The most distinctive feature of this site is an aspartate, a negatively charged loop residue beside a largely greasy strand. The target is the bacterial enzyme 3'(2'),5-bisphosphonucleoside 3'(2')-phosphohydrolase, shown here as a sequence that may be one domain of it.

Target: MNTYLFDLFHVCLDAGKEIMNVYQQDFEVELKKDNSPLTIADTRAHHVIANGLKKIDSAIPVLSEEGTEISYQERKEWQQFWLVDPLDGTKEFVKKNGEFTVNIALIKGGKYPALGVIYAPPAMDTF

The binder is a nanobody, a single antibody domain that binds mainly through three loops, CDR1 to CDR3. Numbering is sequential along each chain shown.

Starting binder: QVQLVESGGGLVQAGDSLRLSCAASGRTSSSYIMGWFRQALGKEREFVAVITSSRGRTYYTDSVKGRFTISRDNAKNTVYLQMNSLKPEDTAVYYCARGDEYGGIFAYSEDEMDYWGQGTQVTVSS

Predicted structure:
């Protein structure tokens, strides 16, 4: 069993708490440049995950959908990195249909997922 | 005590389509992640696609996005991989894999999968 897996469980649970706090309220929806939706849940989950992953190992860089863009020239030197989607299915989140997840993967060799997790926080409409 | 049996592999030409099937039998849980890995000759086995039992969430490796679609049929305990626009670099043995849920979390990496099929060969000629 990968030692990071237990630490990832805690990161996922913490992110899930932030997501569900927003989910249970009226929240604003913004549009990104590609017309995909963004909410405060995406942003809060991103910060919880990024901070949690740095506590696991501060030497492993984090590439997050909601984080600062990082050029390929910088990324190509990474032997491993975390790939994060803090709220996959923001459209489903906005619709309140319970069909959203947190996705985190440890990528090695620029392509190979050494560990990947998908976390579905409990949603009232589906549980 | 889960058994996975792949089918649907074969020899096709570039641009063709194939549909792989993976039937699960035995003591199957209602909460799982299933998917496909592939291994080309002389290479390490690599992730292709996964689908979760709950909500049908899917993930694909970048090289197959837009060409491959993973789906499931709960009544048949079967997961499918529809492979369109096949390329010679898709040539590999395709393995079905299944993993259990851990407290709402699905892990999907080679080391974390609990069950594996024996594989089915897909060969794409140019």
């Amino acid at each position: 069993m990968n030692t990071y897996l237990f630490d990832l469980f805690h990161v996922c649970l913490d992110a899930g708490k932030e997501i569900m706090n927003v989910y249970q309220q009226d929240f604003e929806v913004e549009l990104k440049k590609d017309n995909s939706p963004l909410t405060i849940a995406d942003t809060r989950a991103h910060h919880v995950i990024a901070n949690g992953l740095k506590k696991i190992d501060s030497a492993i860089p984090v590439l997050s959908e909601e984080g600062t863009e990082i050029s390929y020239q910088e990324r190509k030197e990474w032997q491993q990195f975390w790939l994060v989607d803090p709220l996959d299915g923001t459209k489903e989140f906005v619709k309140k249909n319970g069909e959203f997840t947190v996705n985190i993967a440890l990528i090695k060799g620029g392509k190979y997922p050494a560990l990947g997790v998908i976390y579905a926080p409990p949603a009232m409409d589906t549980f | 005590q889960v058994q996975l049996v792949e089918s649907g592999g074969g020899l096709v030409q570039a641009g063709d389509s194939l549909r792989l099937s993976c039937a699960a039998s035995g003591r199957t849980s209602s909460s799982y992640i299933m998917g496909w890995f592939r291994q080309a000759l002389g290479k390490e086995r690599e992730f292709v696609a996964v689908i979760t039992s709950s909500r049908g969430r899917t993930y694909y490796t970048d090289s197959v996005k837009g060409r491959f679609t993973i789906s499931r049929d709960n009544a048949k305990n079967t997961v499918y991989l529809q492979m369109n626009s096949l390329k010679p670099e898709d040539t590999a043995v395709y393995y079905c894999a299944r993993g259990d849920e851990y407290g709402g979390i699905f892990a999907y990496s080679e080391d974390e999968m609990d069950y594996w099929g024996q594989g089915t060969q897909v060969t794409v000629s140019s």

The structures are models, and every gain, loss or draw below is likewise a computed estimate, not a measurement.

The aspartate is target D88. In the starting model, binder R57 (CDR2) formed a salt bridge with it, and neighbouring Y59 hydrogen-bonded to D88 and N103. R55, also in CDR2, hydrogen-bonded to the backbone of target G98. The long CDR3 ran beside the target strand around G116 to I118, pairing backbone to backbone, while its Y102 and I105 lay against F9 on a target helix. Framework residue F47 covered P113.

Each variant was compared with the baseline, the best design so far. Its replacements were carried forward only if it was predicted to bind better.

### Trial 1: positions 103 and 108

The replacements were G to V at position 103 and Y to S at position 108, both in CDR3. G103 only grazed target Y119. Y108 paired through its backbone with G116, and its ring covered G116, V117 and I118.

For binding, the predicted consequence was a large loss. The model gave no reliable placement for either new residue. Serine is too small to replace the tyrosine ring, which may have contributed, but the two changes were not separated.

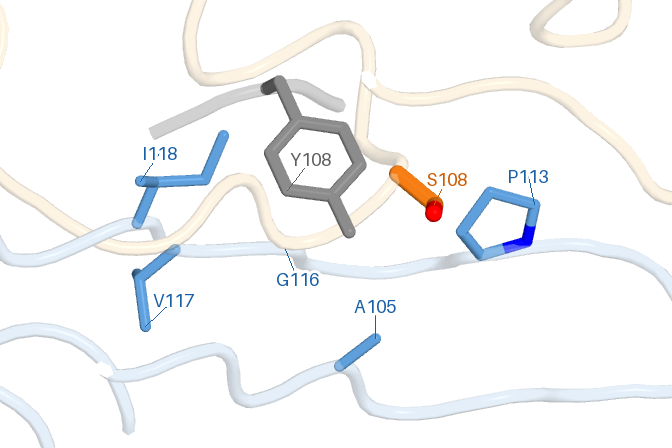
Y108S in close-up, with the old side chain in gray, the new one in orange and target residues A105, P113, G116, V117 and I118 in blue. Throughout, dashed lines are the polar contacts of just the one model drawn; the discussion ignores those that don't recur across predictions.

### Trial 2: positions 103 and 104

This variant combined G to H at position 103 with G to I at position 104. G103 had its slight contact with Y119, and G104 paired backbone to backbone with target A120.

Scored against the target, it showed a large predicted loss in affinity. Neither residue could be placed with confidence. Both glycines gained bulky side chains, a plausible source of trouble in a tight loop, though the share of each is unknown.

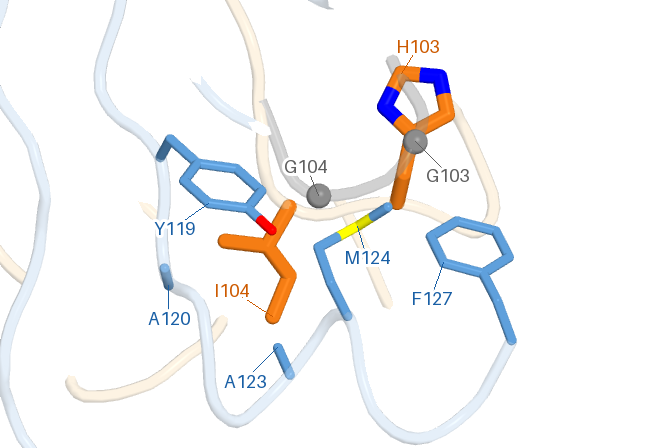
G103H and G104I beside target residues Y119, A120, A123, M124 and F127.

### Trial 3: position 108

Here Y108 was replaced alone, Y to V. The baseline tyrosine still had its backbone pairing with G116 and its ring over G116, V117 and I118.

Applied to this binder, the replacement was predicted to yield a far looser binder. No dependable contacts were modelled for V108. Valine is greasy but much smaller than tyrosine and has no ring, so greasiness alone was probably not enough.

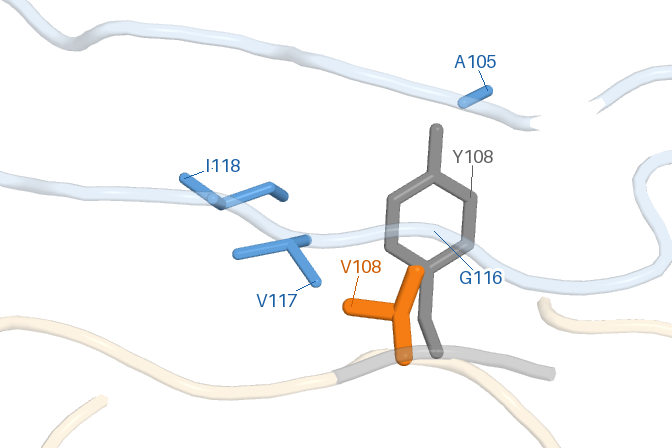
Y108V beside target residues A105, G116, V117 and I118.

### Trial 4: positions 55 and 108

The replacements were R to Y at position 55 in CDR2 and Y to Q at position 108 in CDR3. R55 hydrogen-bonded to the backbone of G98 and lay against G98 and E99; Y108 held its place on the strand.

The predicted consequence for binding was a large loss, with neither new residue confidently placed. Y55 gave up a positive charge near E99, and Q108 gave up an aromatic ring. Either could have mattered.

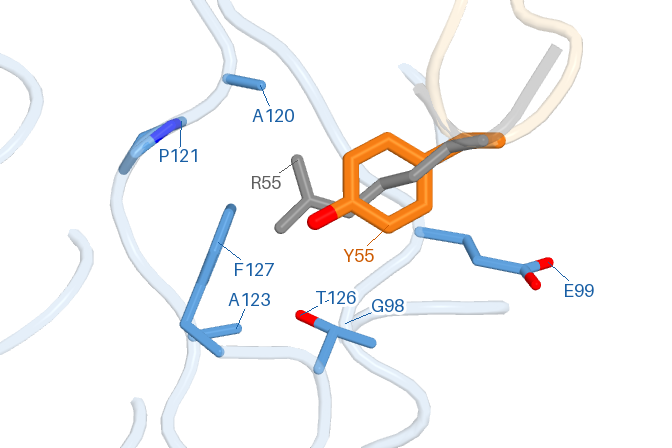
R55Y beside target residues G98, E99, A120, P121, A123, T126 and F127.

### Trial 5: position 102

This variant changed Y to I at position 102 in CDR3, where the tyrosine lay against target F9.

Scored against the target, it showed no predicted change in affinity, so the baseline stayed. I102 touched F9 only lightly. Isoleucine is also greasy, which may be all this spot asks for.

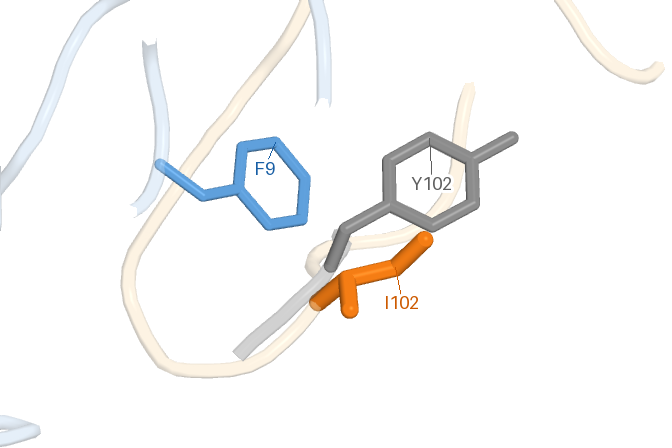
Y102I beside target residue F9.

### Trial 6: position 33

The replacement was I to L at position 33 in CDR1, a residue that made only slight contact with target I118.

Applied to this binder, it was predicted to yield an equivalent of the baseline, which was kept. L33 made the same slight contact. The two side chains are alike in size and greasiness, so a neutral result is unsurprising.

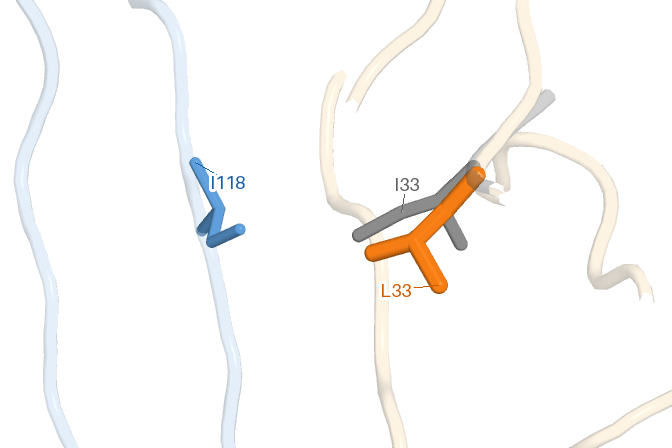
I33L beside target residue I118.

### Trial 7: positions 59 and 106

Y to R at position 59 in CDR2 was combined with F to M at position 106 in CDR3. Y59 hydrogen-bonded to D88 and N103 and lay against N103 and I118. F106 paired backbone to backbone with I118.

For binding, a large loss was predicted, and neither new residue had a trustworthy position. Both replacements removed an aromatic ring, a possible cause, but the pair cannot be untangled.

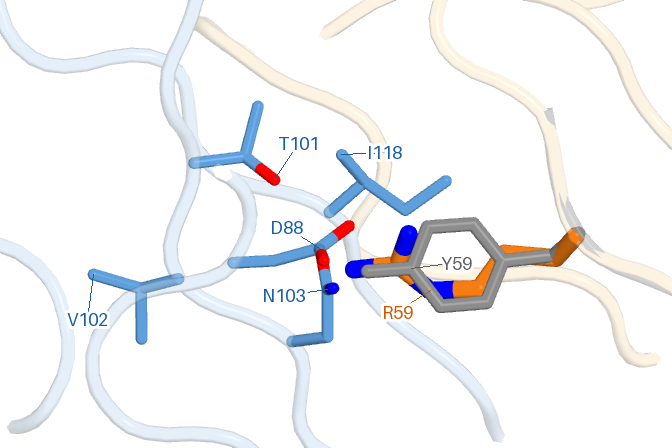
Y59R beside target residues D88, T101, V102, N103 and I118.

### Trial 8: position 108

This variant put E in place of Y at position 108, once more exchanging the ring that covered G116, V117 and I118.

Scored against the target, it showed a large predicted loss in affinity. The model did not settle on contacts for E108. A negative charge is poorly suited to a nonpolar stretch of strand, and glutamate also lacks the ring.

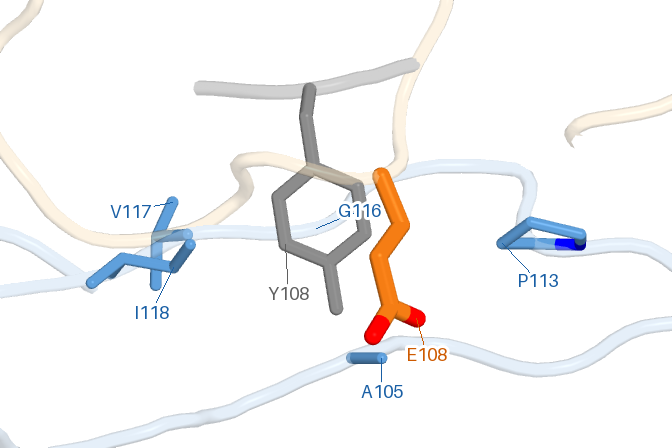
Y108E beside target residues A105, P113, G116, V117 and I118.

### Trial 9: position 52

The replacement was T to I at position 52 in CDR2. The threonine barely reached target I118.

Applied to this binder, it was predicted to yield a plainly tighter binder and became the new baseline. I52 now lay firmly against I118, a greasy pairing that probably helped. Binder R57 also gained a salt bridge with target E92.

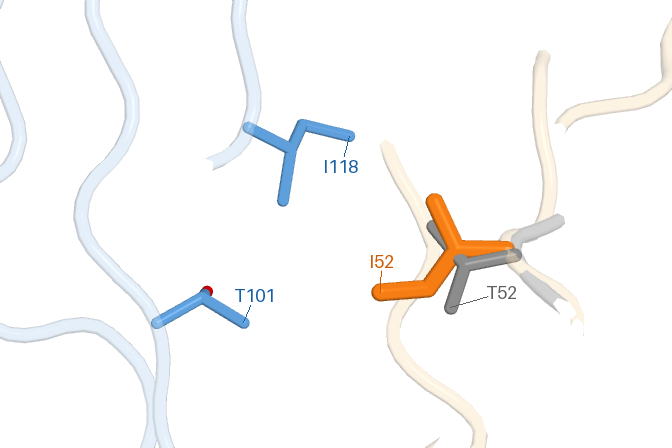
T52I beside target residues T101 and I118.

### Trial 10: positions 103 and 106

With I52 in place, this variant combined G to W at position 103 with F to I at position 106. G103 grazed Y119, and F106 paired through its backbone with I118.

The predicted consequence for binding was a large loss, and the model placed neither residue reliably. Tryptophan is a very large substitute for glycine and may have crowded the loop, but the loss of the ring at 106 is an equally open explanation.

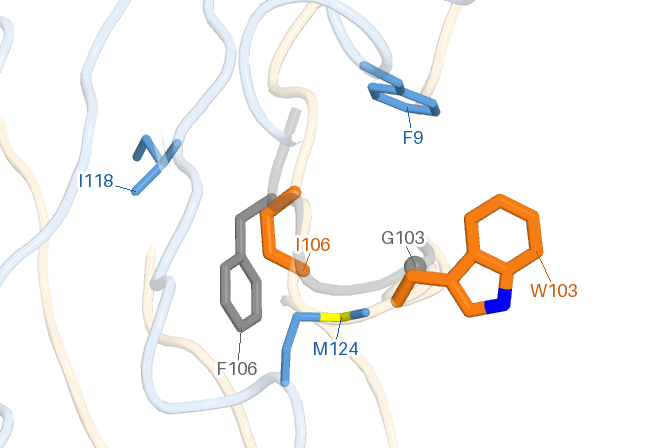
G103W and F106I beside target residues F9, I118 and M124.

### Trial 11: positions 106 and 110

The replacements were F to Y at position 106 and E to I at position 110, both in CDR3. F106 had its backbone pairing with I118; E110 had no steady contact with the target.

Scored against the target, the variant showed a plain predicted gain in affinity, and both replacements joined the baseline. Y106 kept the pairing and now also lay against I118, which may explain some of the gain. I110 still had no steady contact, so its contribution is unclear.

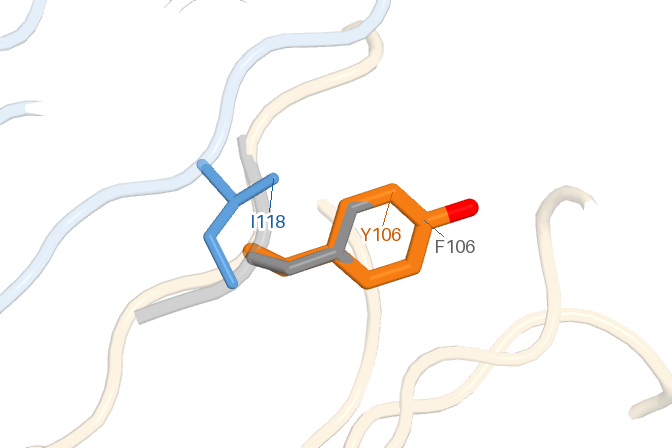
F106Y beside target residue I118.

### Trial 12: positions 57 and 59

This variant changed R to Y at position 57 and Y to F at position 59, both in CDR2. In the new baseline, R57 formed salt bridges with D88 and E92 and hydrogen-bonded to the backbone of E99. Y59 hydrogen-bonded to D88, T101 and N103 and lay against N103 and I118.

Applied to this binder, the pair was predicted to yield an equivalent of the baseline, which stayed. Y57 moved onto N103 and I118, and F59 onto P113. New greasy contacts may have offset the lost charge pairs and hydrogen bonds.

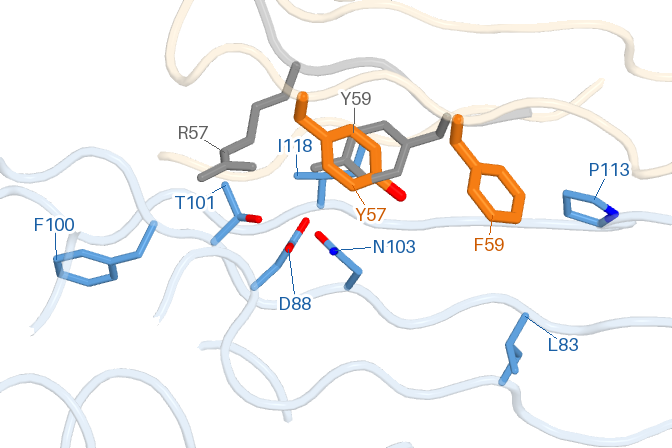
R57Y and Y59F beside target residues L83, D88, F100, T101, N103, P113 and I118.

### Trial 13: positions 55 and 109

R to A at position 55 was combined with S to H at position 109 in CDR3. R55 hydrogen-bonded to the backbone of G98 and lay against E99; S109 lay against L115.

For binding, a large loss was predicted. A55 still touched E99 but had lost the hydrogen bond, a likely cost. H109 gained contacts, with a hydrogen bond to the backbone of A114 and packing on A114 and L115, so its contacts do not explain the loss.

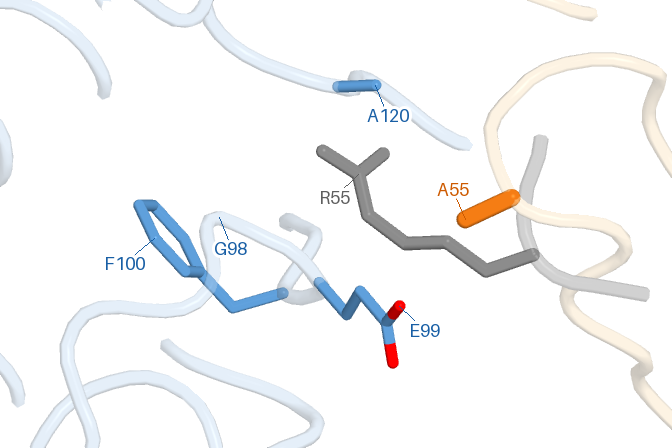
R55A beside target residues G98, E99, F100 and A120.

### Trial 14: position 105

This variant changed I to E at position 105 in CDR3, where the isoleucine sat against F9 and Y119.

Scored against the target, it showed a large predicted loss in affinity. E105 had no reliable position. The likely reason is a negative charge placed where a greasy side chain had faced two aromatic rings.

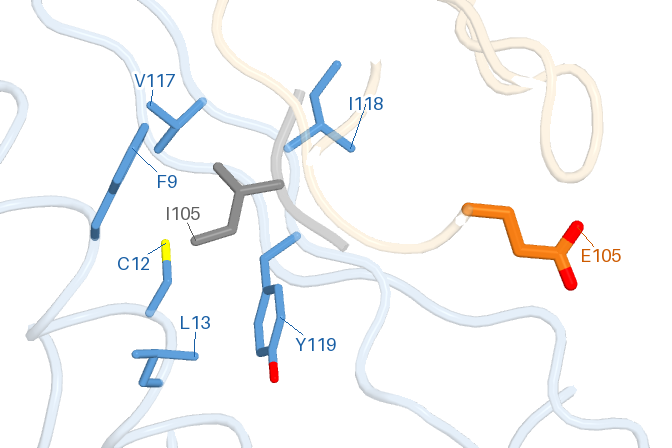
I105E beside target residues F9, C12, L13, V117, I118 and Y119.

### Trial 15: positions 106 and 108

The replacements were Y to A at position 106 and Y to F at position 108. Y106 paired with and lay against I118; Y108 paired with G116 and covered P113, G116 and I118.

Applied to this binder, they were predicted to yield an equivalent of the baseline, which was retained. Both backbone pairings survived, and F108 covered G116, V117 and I118. R57 lost its salt bridge with D88, yet A107 gained contact with F9. Phenylalanine keeps the ring, which may be why the change at 108 was tolerated.

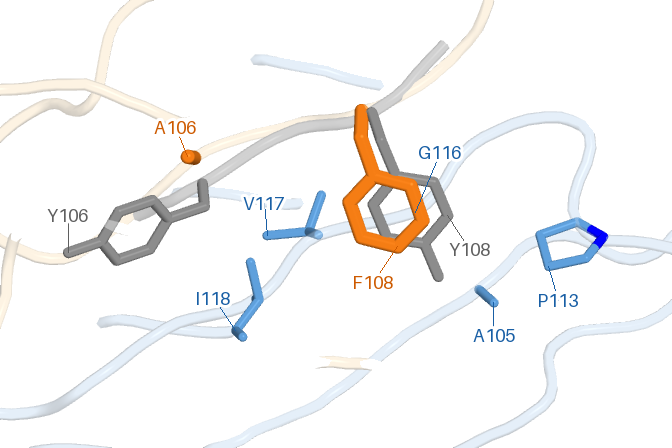
Y106A and Y108F beside target residues A105, P113, G116, V117 and I118.

### Trial 16: positions 106 and 107

This variant combined Y to M at position 106 with A to S at position 107. Y106 paired with and lay against I118; A107 made slight contact with L5, G116 and V117.

The predicted consequence for binding was a large loss, with no confident placement for either residue. Serine adds polarity near greasy neighbours, but that is a small change, and the contacts leave the size of the loss unexplained.

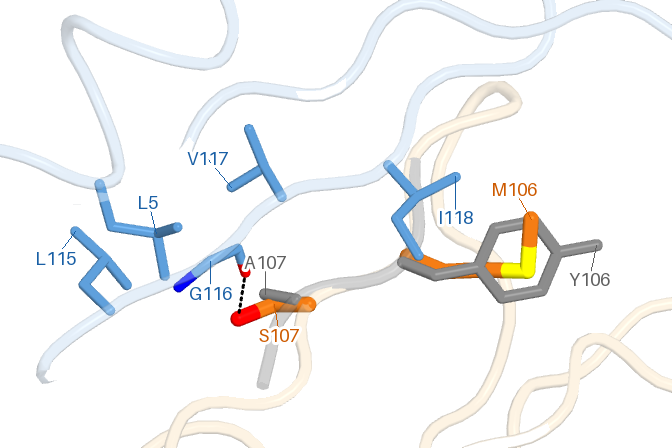
Y106M and A107S beside target residues L5, L115, G116, V117 and I118.

### Trial 17: positions 55 and 108

The replacements were R to K at position 55 and Y to T at position 108. R55 hydrogen-bonded to the backbone of G98, and Y108 covered P113, G116 and I118.

Scored against the target, the variant showed a large predicted loss in affinity. K55 kept its charge but hydrogen-bonded to the backbone of N97 instead. T108 kept the pairing with G116 but touched less of the strand, as expected without a ring. The two effects were not separated.

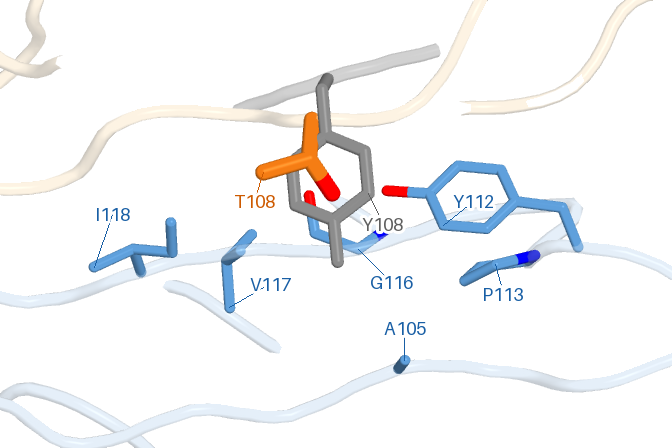
Y108T beside target residues A105, Y112, P113, G116, V117 and I118.

### The final design

The best design was the baseline set in trial 11, carrying T52I, F106Y and E110I. It was predicted to bind far better than the start, with moderate confidence in its modelled interface.

Final binder: QVQLVESGGGLVQAGDSLRLSCAASGRTSSSYIMGWFRQALGKEREFVAVIISSRGRTYYTDSVKGRFTISRDNAKNTVYLQMNSLKPEDTAVYYCARGDEYGGIYAYSIDEMDYWGQGTQVTVSS

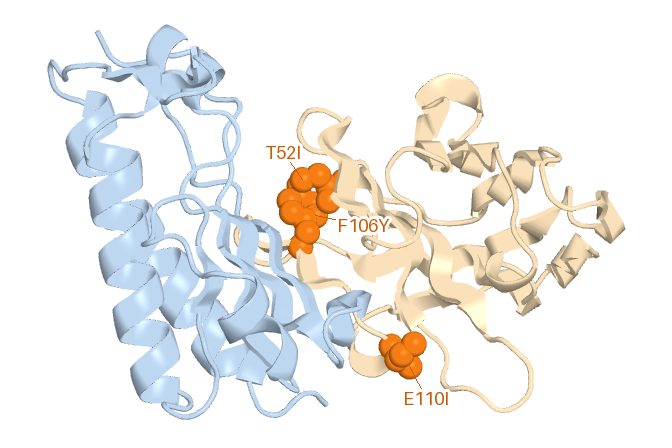
The whole final complex, with the target in pale blue, the binder in pale orange and the side chains at 52, 106 and 110 as orange spheres.

### What this target wants from a binder

The predictions favor an aromatic residue at binder position 108, over target G116 to I118. Valine and glutamate each failed there alone, and serine, glutamine and threonine failed in company, while phenylalanine was tolerated alongside a second change. Position 105 favors a greasy side chain against F9 and Y119, and a negative charge there is best avoided. Position 52 favors isoleucine against I118.

Position 102 is more forgiving, accepting tyrosine or isoleucine near F9. At 106, tyrosine came with a gain and alanine was tolerated, whereas methionine and isoleucine appeared only in losing pairs. Arginine at 55 looks worth keeping, since every variant that replaced it lost, though never alone. The glycines at 103 and 104 carry the same advice and the same doubt.

Around D88, charge pairing looks useful but not essential: a tyrosine at 57 with a phenylalanine at 59 held level.